The target is peptide deformylase from Nitrosococcus oceani: MAILNILHYPDPRLRRKAQPVAAVDKSIKKLADDMLETMYQAPGIGLAAVQVNVPKQVVVIDISEDKSSPLVLINPEIVARQGKAESEEGCLSVPEIFEPVTRAAEITVHYLDREGQKQELQTQELLATCIQHELDHLEGKLFIDYFSTLKRQRIRKKAEKRQRLSA

The starting design is a 69-residue minibinder: EERAREIIELHEKLYANFLYAFYIALHLLERATEGLSPGERRRRKRELLRAFREVAKALRRAKDELLAQ

Computed backbone of the complex, before any changes:
């Protein structure tokens, strides 16, 4: 297993649209396993392949307190959304930002699991928020895209300064 | 320059751990409050969030103070 490099805003590779996975083969399973290890090491509860410079529709999530419930979503699609809920979000790719975002309160998602089997999941609360956050990455969206223009400009300016200081 | 990079990297690691701690705490709170009224659940979540917002502010302040040295 390998630790992958997590891209940071404003890296333009975070804006790519992820391509569907044609088949869940050994390379896709290895990617998912490497992404889980990377997520656990960070640490984090969710990671999308775009964040590790792979523009494929692969997401990994584990909201358990003991790393016992890994969830692999391949070619995920939200097929139903109900209600609204506001929750604070942050992202490993956008350091220092911890702000409210409004998302659907409940969702139904269709996906392929790590073994390539079709699955349906209906969920709410943290897991629903996490799934919606990670699926946005597959469309090249970041959670800061929901903020006002002025707030986004301030975040961009701080991120560019951080990038220069870290280079 | 090199000191600034080290402070930023330390802060990014602390931010990741802070964010992870928040999500785990929220997940545990969701489980612990399953039997409570929607209003009480919202109240408990607001209390948790208020505490974490204060920590986030303190972490940013500490980083800024170190970078100003």
């Amino acid at each position: 297993m390998a630790i992958l490099n997590i891209l940071h805003y404003p890296d333009p590779r975070l804006r790519r649209k992820a391509q569907p996975v044609a088949a869940v083969d050994k390379s896709i399973k290895k990617l998912a396993d490497d992404m889980l290890e990377t997520m656990y090491q960070a640490p984090g509860i969710g990671l999308a392949a775009v964040q590790v410079n792979v523009p494929k529709q692969v997401v990994v999530i584990d909201i358990s307190e003991d790393k016992s419930s890994p969830l692999v979503l391949i070619n995920p699609e939200i097929v139903a959304r109900q209600g609204k809920a506001e929750s604070e979000e942050g992202c490993l790719s956008v350091p220092e930002i911890f702000e409210p975002v409004t998302r659907a309160a409940e969702i139904t998602v269709h996906y392929l699991d790590r073994e390539g089997q079709k699955q349906e999941l209906q969920t709410q609360e943290l897991l629903a928020t996490c799934i919606q956050h990670e699926l946005d990455h597959l469309e090249g969206k970041l959670f800061i895209d929901y903020f006002s223009t002025l707030k986004r400009q301030r975040i961009r300016k701080k991120a560019e300064k951080r990038q220069r200081l870290s280079a | 320059e090199e000191r600034a990079r080290e402070i930023i990297e330390l802060h990014e690691k602390l931010y990741a751990n802070f964010l992870y701690a928040f999500y785990i705490a929220l997940h545990l709170l969701e489980r612990a409050t399953e039997g409570l009224s929607p209003g009480e659940r919202r109240r408990r979540k607001r209390e948790l969030l208020r505490a974490f917002r204060e920590v986030a502010k303190a972490l940013r302040r500490a980083k800024d103070e170190l970078l100003a040295q």

The binder's two helices face a site made largely of loops, including target Pro43 to Ile45, Ile63 to Glu65 and Gly90 to Phe98. Target Glu88, Glu125, Leu126 and the C-terminal stretch also take part. Nothing here is measured; every structure and outcome is a prediction. Each trial mutates the baseline, the best binder so far.

## Trial 1

Q: Binder Ile24 rests against target Glu65, and binder Ala56 grazes target Phe98. With Ile24Phe + Ala56Val, does the binder become less sticky?

A: Yes, far less sticky, by prediction. Phe24 adds target Ile45, Ile63 and Ser64, but binder Tyr15 and Leu19 lose target Cys91. Extra bulk at either position may shift the binder.

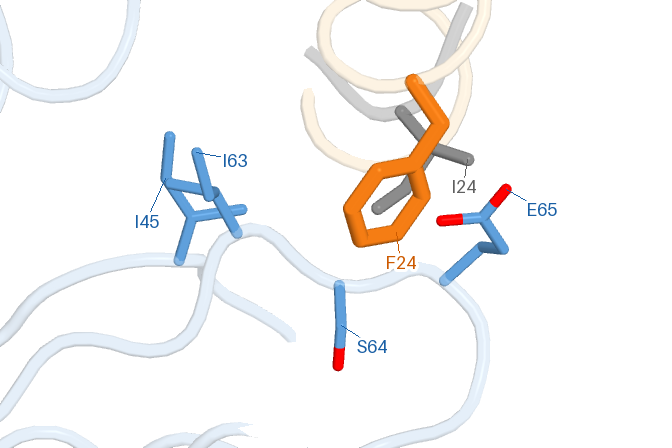
Ile24Phe beside target Ile45, Ile63 and Glu65, with the old side chain gray, the new one orange and target residues blue. Only one of the repeated predictions is pictured each time, with dashes for its possible hydrogen bonds; the text goes by what most predictions agree on, which may be fewer bonds.

## Trial 2

Q: Binder Arg5 touches target Ser166 and Ala167, while binder Glu30 meets target Glu125 and Leu126. Might Arg5Leu + Glu30Leu bind more poorly?

A: No; similar binding is expected. Leu5 finds target Leu165, and Leu30 removes a like-charge pairing with target Glu125. Both give up hydrogen bonds to the target backbone, perhaps cancelling any gain.

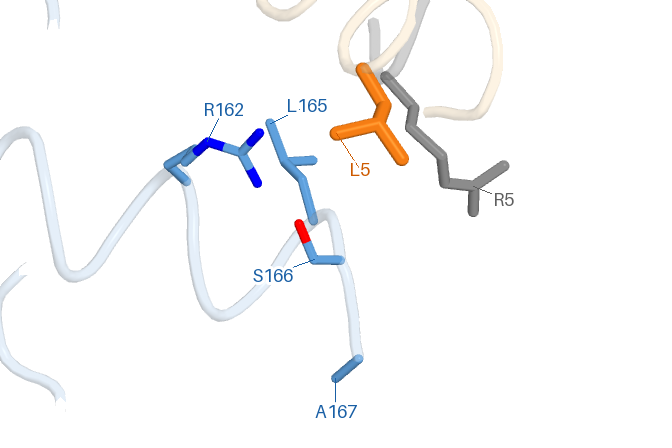
Arg5Leu beside target Leu165, Ser166 and Ala167.

## Trial 3

Q: Binder Phe18 leans on target Phe98, and binder His27 on target Ile63. Is Phe18Leu + His27Phe beneficial, detrimental or neutral?

A: Neutral, as modelled. Leu18 has no lasting contact, while Phe27 covers target Ile63 and Ser64. The ring at 18 may be dispensable, or Phe27 may compensate.

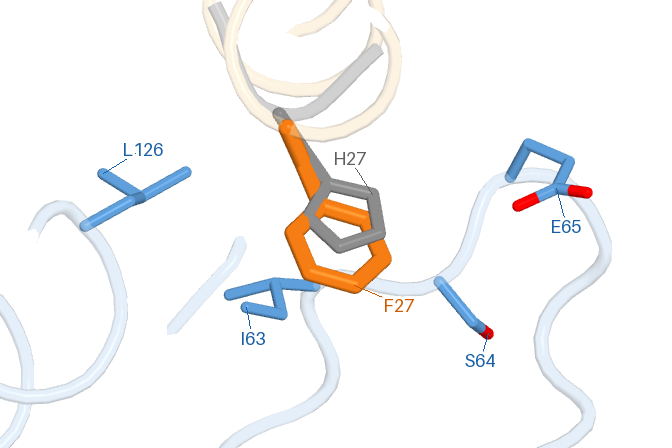
His27Phe beside target Ile63 and Ser64.

## Trial 4

Q: Binder Phe22 lies against target Glu88 and Phe98, and binder Arg31 forms a salt bridge with target Glu65. Is it fair to say Phe22Arg + Arg31His outperforms the baseline?

A: No; it is predicted to underperform by a wide margin. Arg22 gains a salt bridge to target Glu88, but His31 disengages. The new charge pair apparently cannot replace the lost ring, the lost bridge, or both.

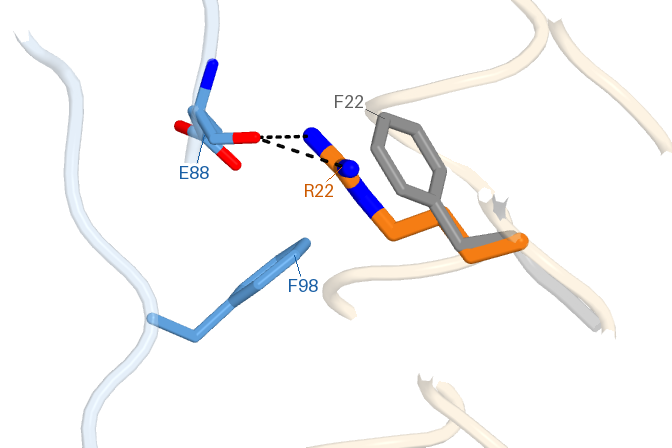
Phe22Arg beside target Glu88 and Phe98.

## Trial 5

Q: Binder His27 touches target Ile63, and binder Phe52 touches target Phe98. What does His27Leu + Phe52Glu do to binding?

A: It weakens predicted binding. Leu27 scarcely reaches target Ile63, and Glu52 sets a charge against target Phe98. Shielding a carboxylate from water is costly and may contribute.

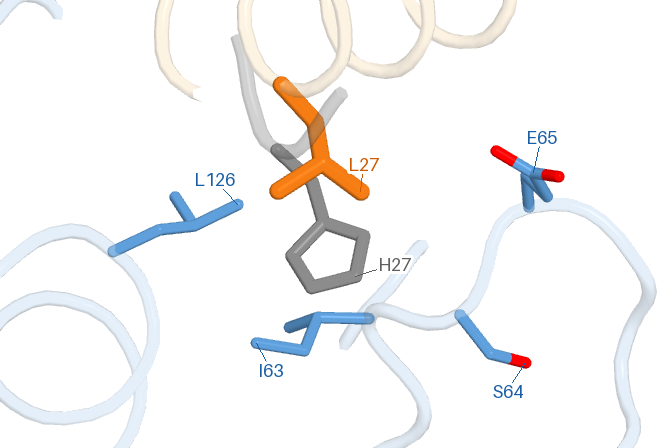
His27Leu beside target Ile63 and Leu126.

## Trial 6

Q: Binder Leu19 nestles against target Gly90, Cys91 and Phe98, and binder Arg53 pairs with target Glu88. Does Leu19Trp + Arg53Asn strengthen binding?

A: No, computed binding gets weaker. Trp19 keeps only target Phe98, and Asn53 loses the salt bridge. Tryptophan may be too large, asparagine too short, or both.

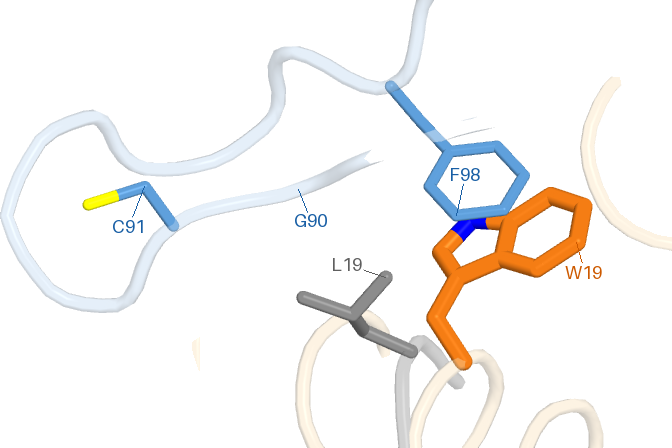
Leu19Trp beside target Gly90, Cys91 and Phe98.

## Trial 7

Q: Binder Ile24 and Leu28 both rest against target Glu65. With Ile24Arg + Leu28Arg, does the binder become less sticky?

A: No, it is predicted to become stickier, and it replaces the starting design as the baseline. Both arginines keep the contact and add salt bridges to target Glu65. Positive charge probably suits this acid better than hydrocarbon does.

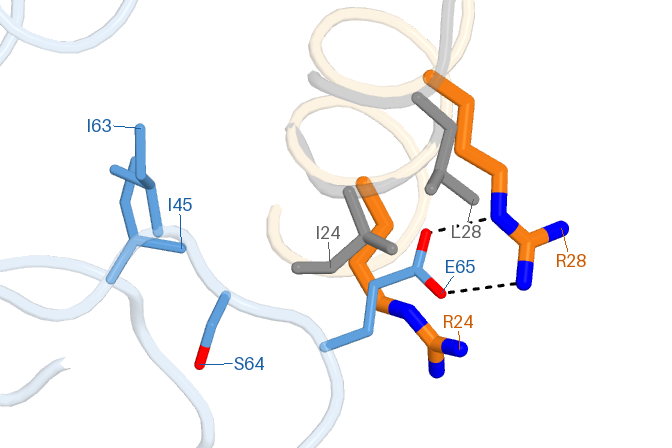
Ile24Arg + Leu28Arg beside target Ser64 and Glu65.

## Trial 8

Q: Binder Arg24 pairs with target Glu65, and binder Arg60 hydrogen-bonds to the backbone of target Glu96. Might Arg24Asn + Arg60Tyr bind more poorly?

A: No; comparable binding is expected. Asn24 loses the salt bridge, while Tyr60 bonds to the backbone of target Glu96 and Phe98. These effects may cancel, or binder Arg28 may supply enough charge alone.

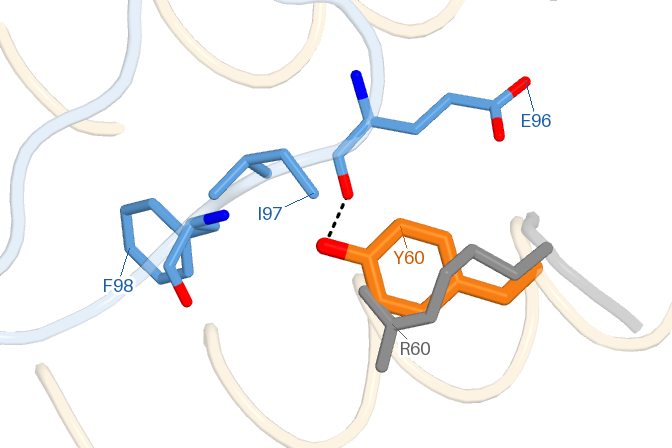
Arg60Tyr beside target Glu96 and Phe98.

## Trial 9

Q: Binder His11 meets target Glu96, and binder Phe22 meets target Glu88 and Phe98. Which label fits His11Tyr + Phe22Tyr: beneficial, detrimental or neutral?

A: Neutral, by prediction. Tyr11 retains target Glu96, and Tyr22 retains target Phe98, though not Glu88. Trading ring for ring seems to preserve enough packing.

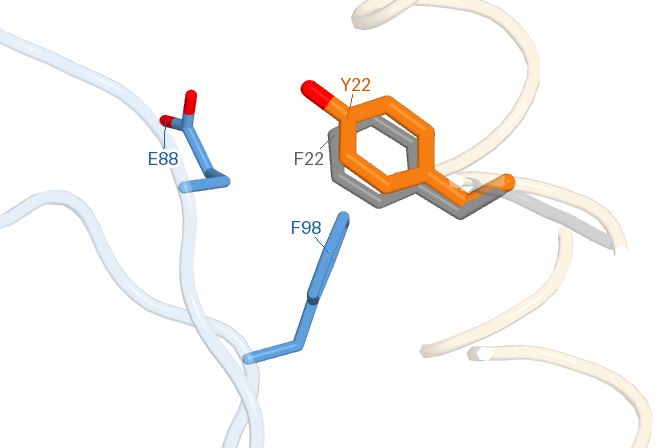
Phe22Tyr beside target Glu88 and Phe98.

## Trial 10

Q: Binder Tyr15 lies along target Pro95 to Ile97, hydrogen-bonding to the backbone of target Cys91, Val94 and Ile97. Binder Arg53 pairs with target Glu88. Can we say Tyr15Asn + Arg53Lys outperforms the baseline?

A: No; it is predicted to underperform. Lys53 preserves the salt bridge, whereas Asn15 only brushes target Glu96. Losing the tyrosine's network is the likelier cause.

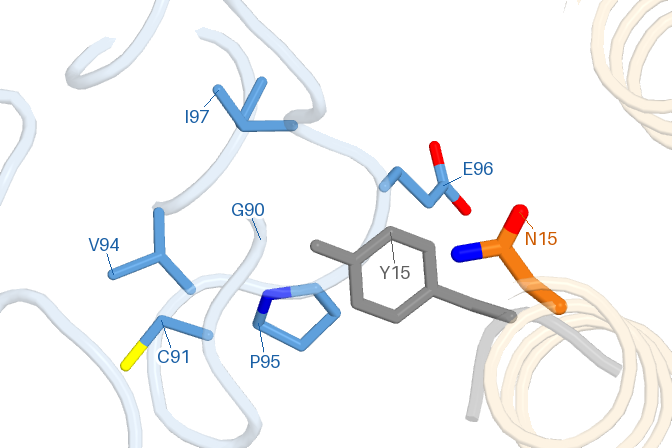
Tyr15Asn beside target Cys91 and Val94 to Ile97.

## Trial 11

Q: Binder Asn17 sits against target Pro43, and binder Phe52 against target Phe98. What does Asn17Ile + Phe52Ala do to binding?

A: Nothing notable; modelled binding holds steady. Both new residues keep the same partners. Position 52 may not need a ring, although Ile17 could mask a loss.

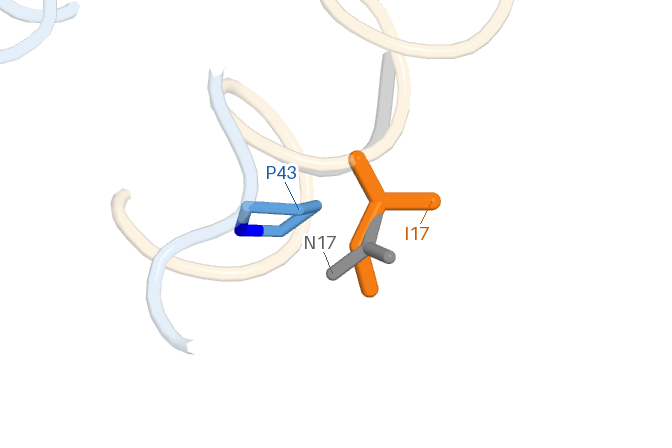
Asn17Ile beside target Pro43.

## Trial 12

Q: Binder Tyr15 engages the target loop from Cys91 to Ile97, and binder Arg60 bonds to its backbone at Glu96. Does Tyr15His + Arg60Thr strengthen binding?

A: No, predicted binding gets slightly weaker. His15 still lies on target Pro95 and Glu96 and bonds to the latter's backbone, while Thr60 hardly makes contact. Histidine may replace tyrosine only in part.

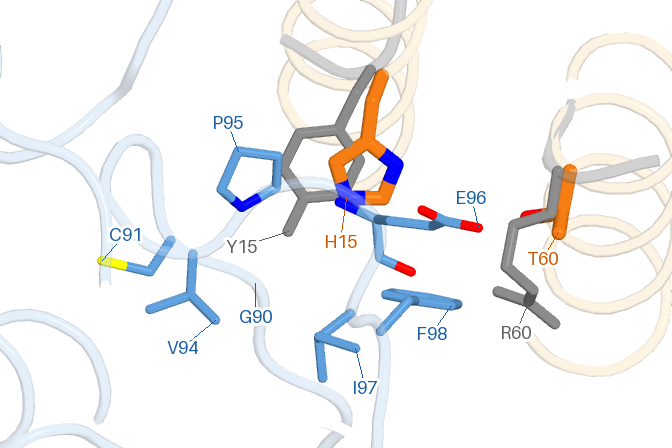
Tyr15His + Arg60Thr beside target Cys91, Pro95 and Glu96.

## Trial 13

Q: Binder Ala16 skims target Ala42, Pro43 and Leu92, and binder His27 touches target Ile63 and Leu126. With Ala16Leu + His27Trp, does the binder become less sticky?

A: Yes, less sticky, as computed. Leu16 presses on target Leu92, and Trp27 trades target Leu126 for Glu65. Binder Tyr15, Asn17 and Leu19 all lose contacts, suggesting crowding by one or both larger residues.

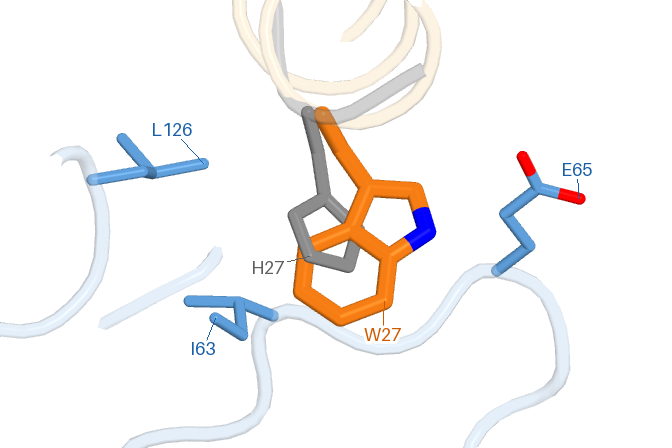
His27Trp beside target Ile63, Glu65 and Leu126.

## Trial 14

Q: Binder Phe18 touches target Phe98, and binder Tyr20 spans target Pro43, Gly44 and Ile45. Might Phe18Tyr + Tyr20Leu bind more poorly?

A: Yes, far poorer binding is expected. Tyr18 disengages, and Leu20 keeps only target Pro43. Since trial 3 tolerates a lost contact at 18, the missing ring at 20 is the stronger suspect.

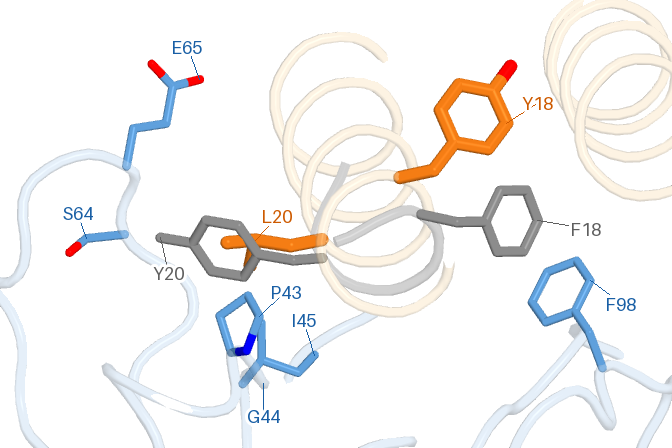
Phe18Tyr + Tyr20Leu beside target Pro43 to Ile45 and Phe98.

## Trial 15

Q: Binder Asn17 rests on target Pro43, and binder Leu49 on target Glu88. Is Asn17Ile + Leu49Glu beneficial, detrimental or neutral?

A: Beneficial, by prediction, and both mutations join the baseline. Ile17 keeps target Pro43. Glu49 hydrogen-bonds to the backbone of target Glu88 despite their like charges, and binder Lys45 gains target Ser87. A polar residue may suit this strand, and isoleucine the nonpolar proline, but neither is tested alone.

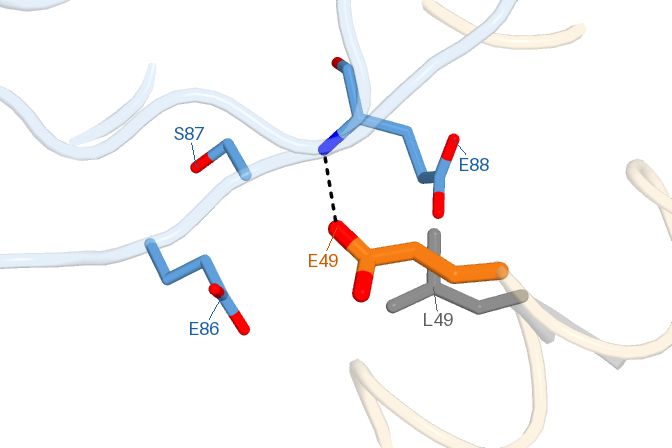
Leu49Glu beside target Glu86, Ser87 and Glu88.

## Trial 16

Q: Binder Glu34, in the loop between the helices, has no regular partner, while binder Phe52 touches target Phe98. Is it fair to say Glu34Arg + Phe52Ala outperforms the baseline?

A: No; predicted performance is on par. Arg34 forms a salt bridge with target Glu125, and Ala52 still reaches target Phe98. The bridge may add little, or merely offset the lost ring.

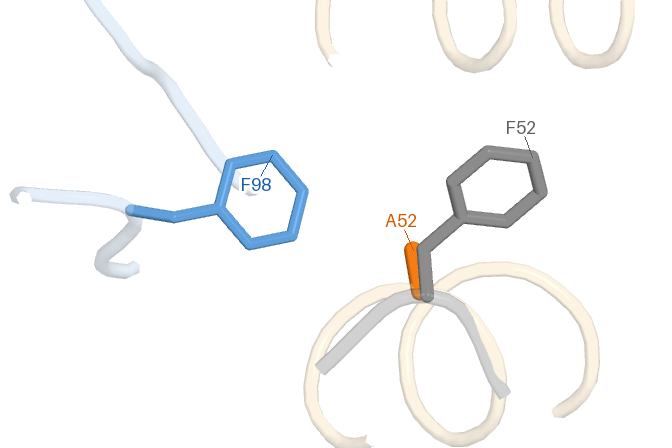
Phe52Ala beside target Phe98.

## Trial 17

Q: Binder Glu34 lacks a partner, and binder Arg60 bonds to the backbone of target Glu96, near the positive target Lys158. What does Glu34Arg + Arg60Thr do to binding?

A: It slightly strengthens predicted binding, and both mutations are kept. Thr60 hydrogen-bonds to target Glu96, while Arg34 makes no lasting contact here. Less repulsion from target Lys158 may help, as may longer-range attraction between Arg34 and the target's acids. In trial 12, Tyr15His could have hidden any benefit of Thr60.

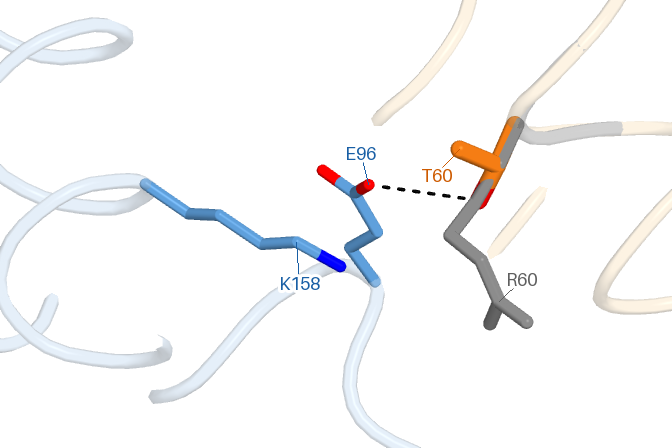
Arg60Thr beside target Glu96 and Lys158.

## Trial 18

Q: Binder Phe22 touches target Glu88 and Phe98, and binder Glu49 bonds to the backbone of target Glu88. Does Phe22Tyr + Glu49Gln strengthen binding?

A: No, computed binding stays about the same. Gln49 rests on target Ser87 and Glu88, shedding both the like charge and the bond, while Tyr22 bonds to that backbone instead. A negative charge at 49 seems unnecessary.

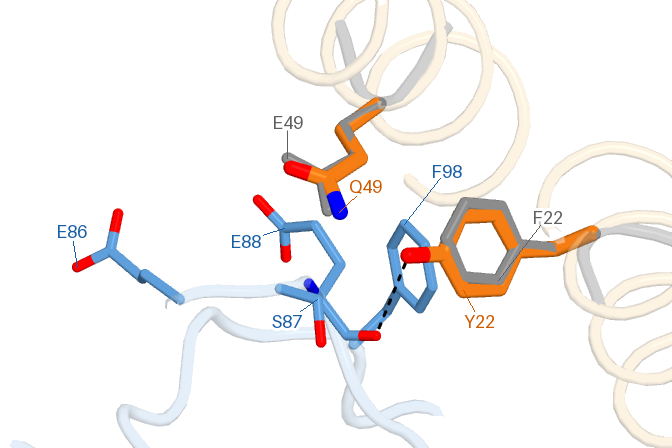
Phe22Tyr + Glu49Gln beside target Ser87, Glu88 and Phe98.

## Trial 19

Q: Binder Tyr23 lies against target Ile45 and Leu126 and bonds to the backbone of target Gly90. Binder Phe52 touches target Phe98. With Tyr23Gly + Phe52Val, does the binder become less sticky?

A: Yes, it is predicted to be less sticky. Val52 keeps its partner, but Gly23 only grazes target Leu126. Since position 52 tolerates alanine, the likelier cause is glycine, which removes the ring and tends to loosen helices.

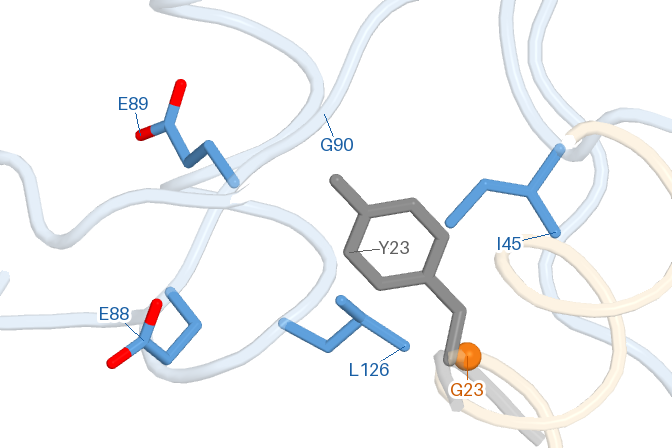
Tyr23Gly beside target Ile45, Gly90 and Leu126.

## What this target wants

The best design comes from trial 17 and is predicted to bind far better than the start. It carries Asn17Ile + Ile24Arg + Leu28Arg + Glu34Arg + Leu49Glu + Arg60Thr.

Its sequence is: EERAREIIELHEKLYAIFLYAFYRALHRLERATRGLSPGERRRRKRELERAFREVAKALTRAKDELLAQ

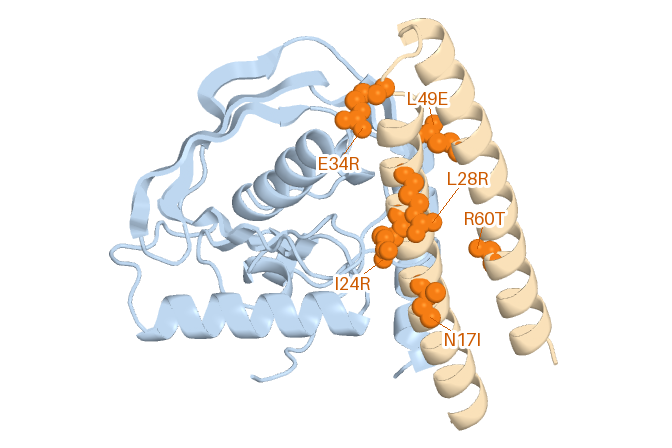
The final complex, with the target pale blue, the binder pale orange and side chains that differ from the start as orange spheres.

Because the mutations come in pairs, each position's role is an inference. The predictions favor an interface carried by the binder's first helix, with Tyr15 bonding to the target's Cys91 to Ile97 loop and a modestly sized Leu19 beside target Gly90. They also favor Tyr20 across target Pro43 to Ile45, an aromatic ring at 22 against target Phe98, and Tyr23 reaching target Gly90 and Leu126.

Around this core, they favor positive charge at binder positions 24 and 28, facing target Glu65. More tentatively, they favor isoleucine at 17, arginine at 34, a polar residue at 49 and threonine at 60. Binder position 52 accepts phenylalanine or alanine.

The predictions argue against shrinking the core tyrosines, placing a charge at binder position 22 or 52, and crowding the first helix with leucine at 16, phenylalanine at 24 or tryptophan at 19 or 27.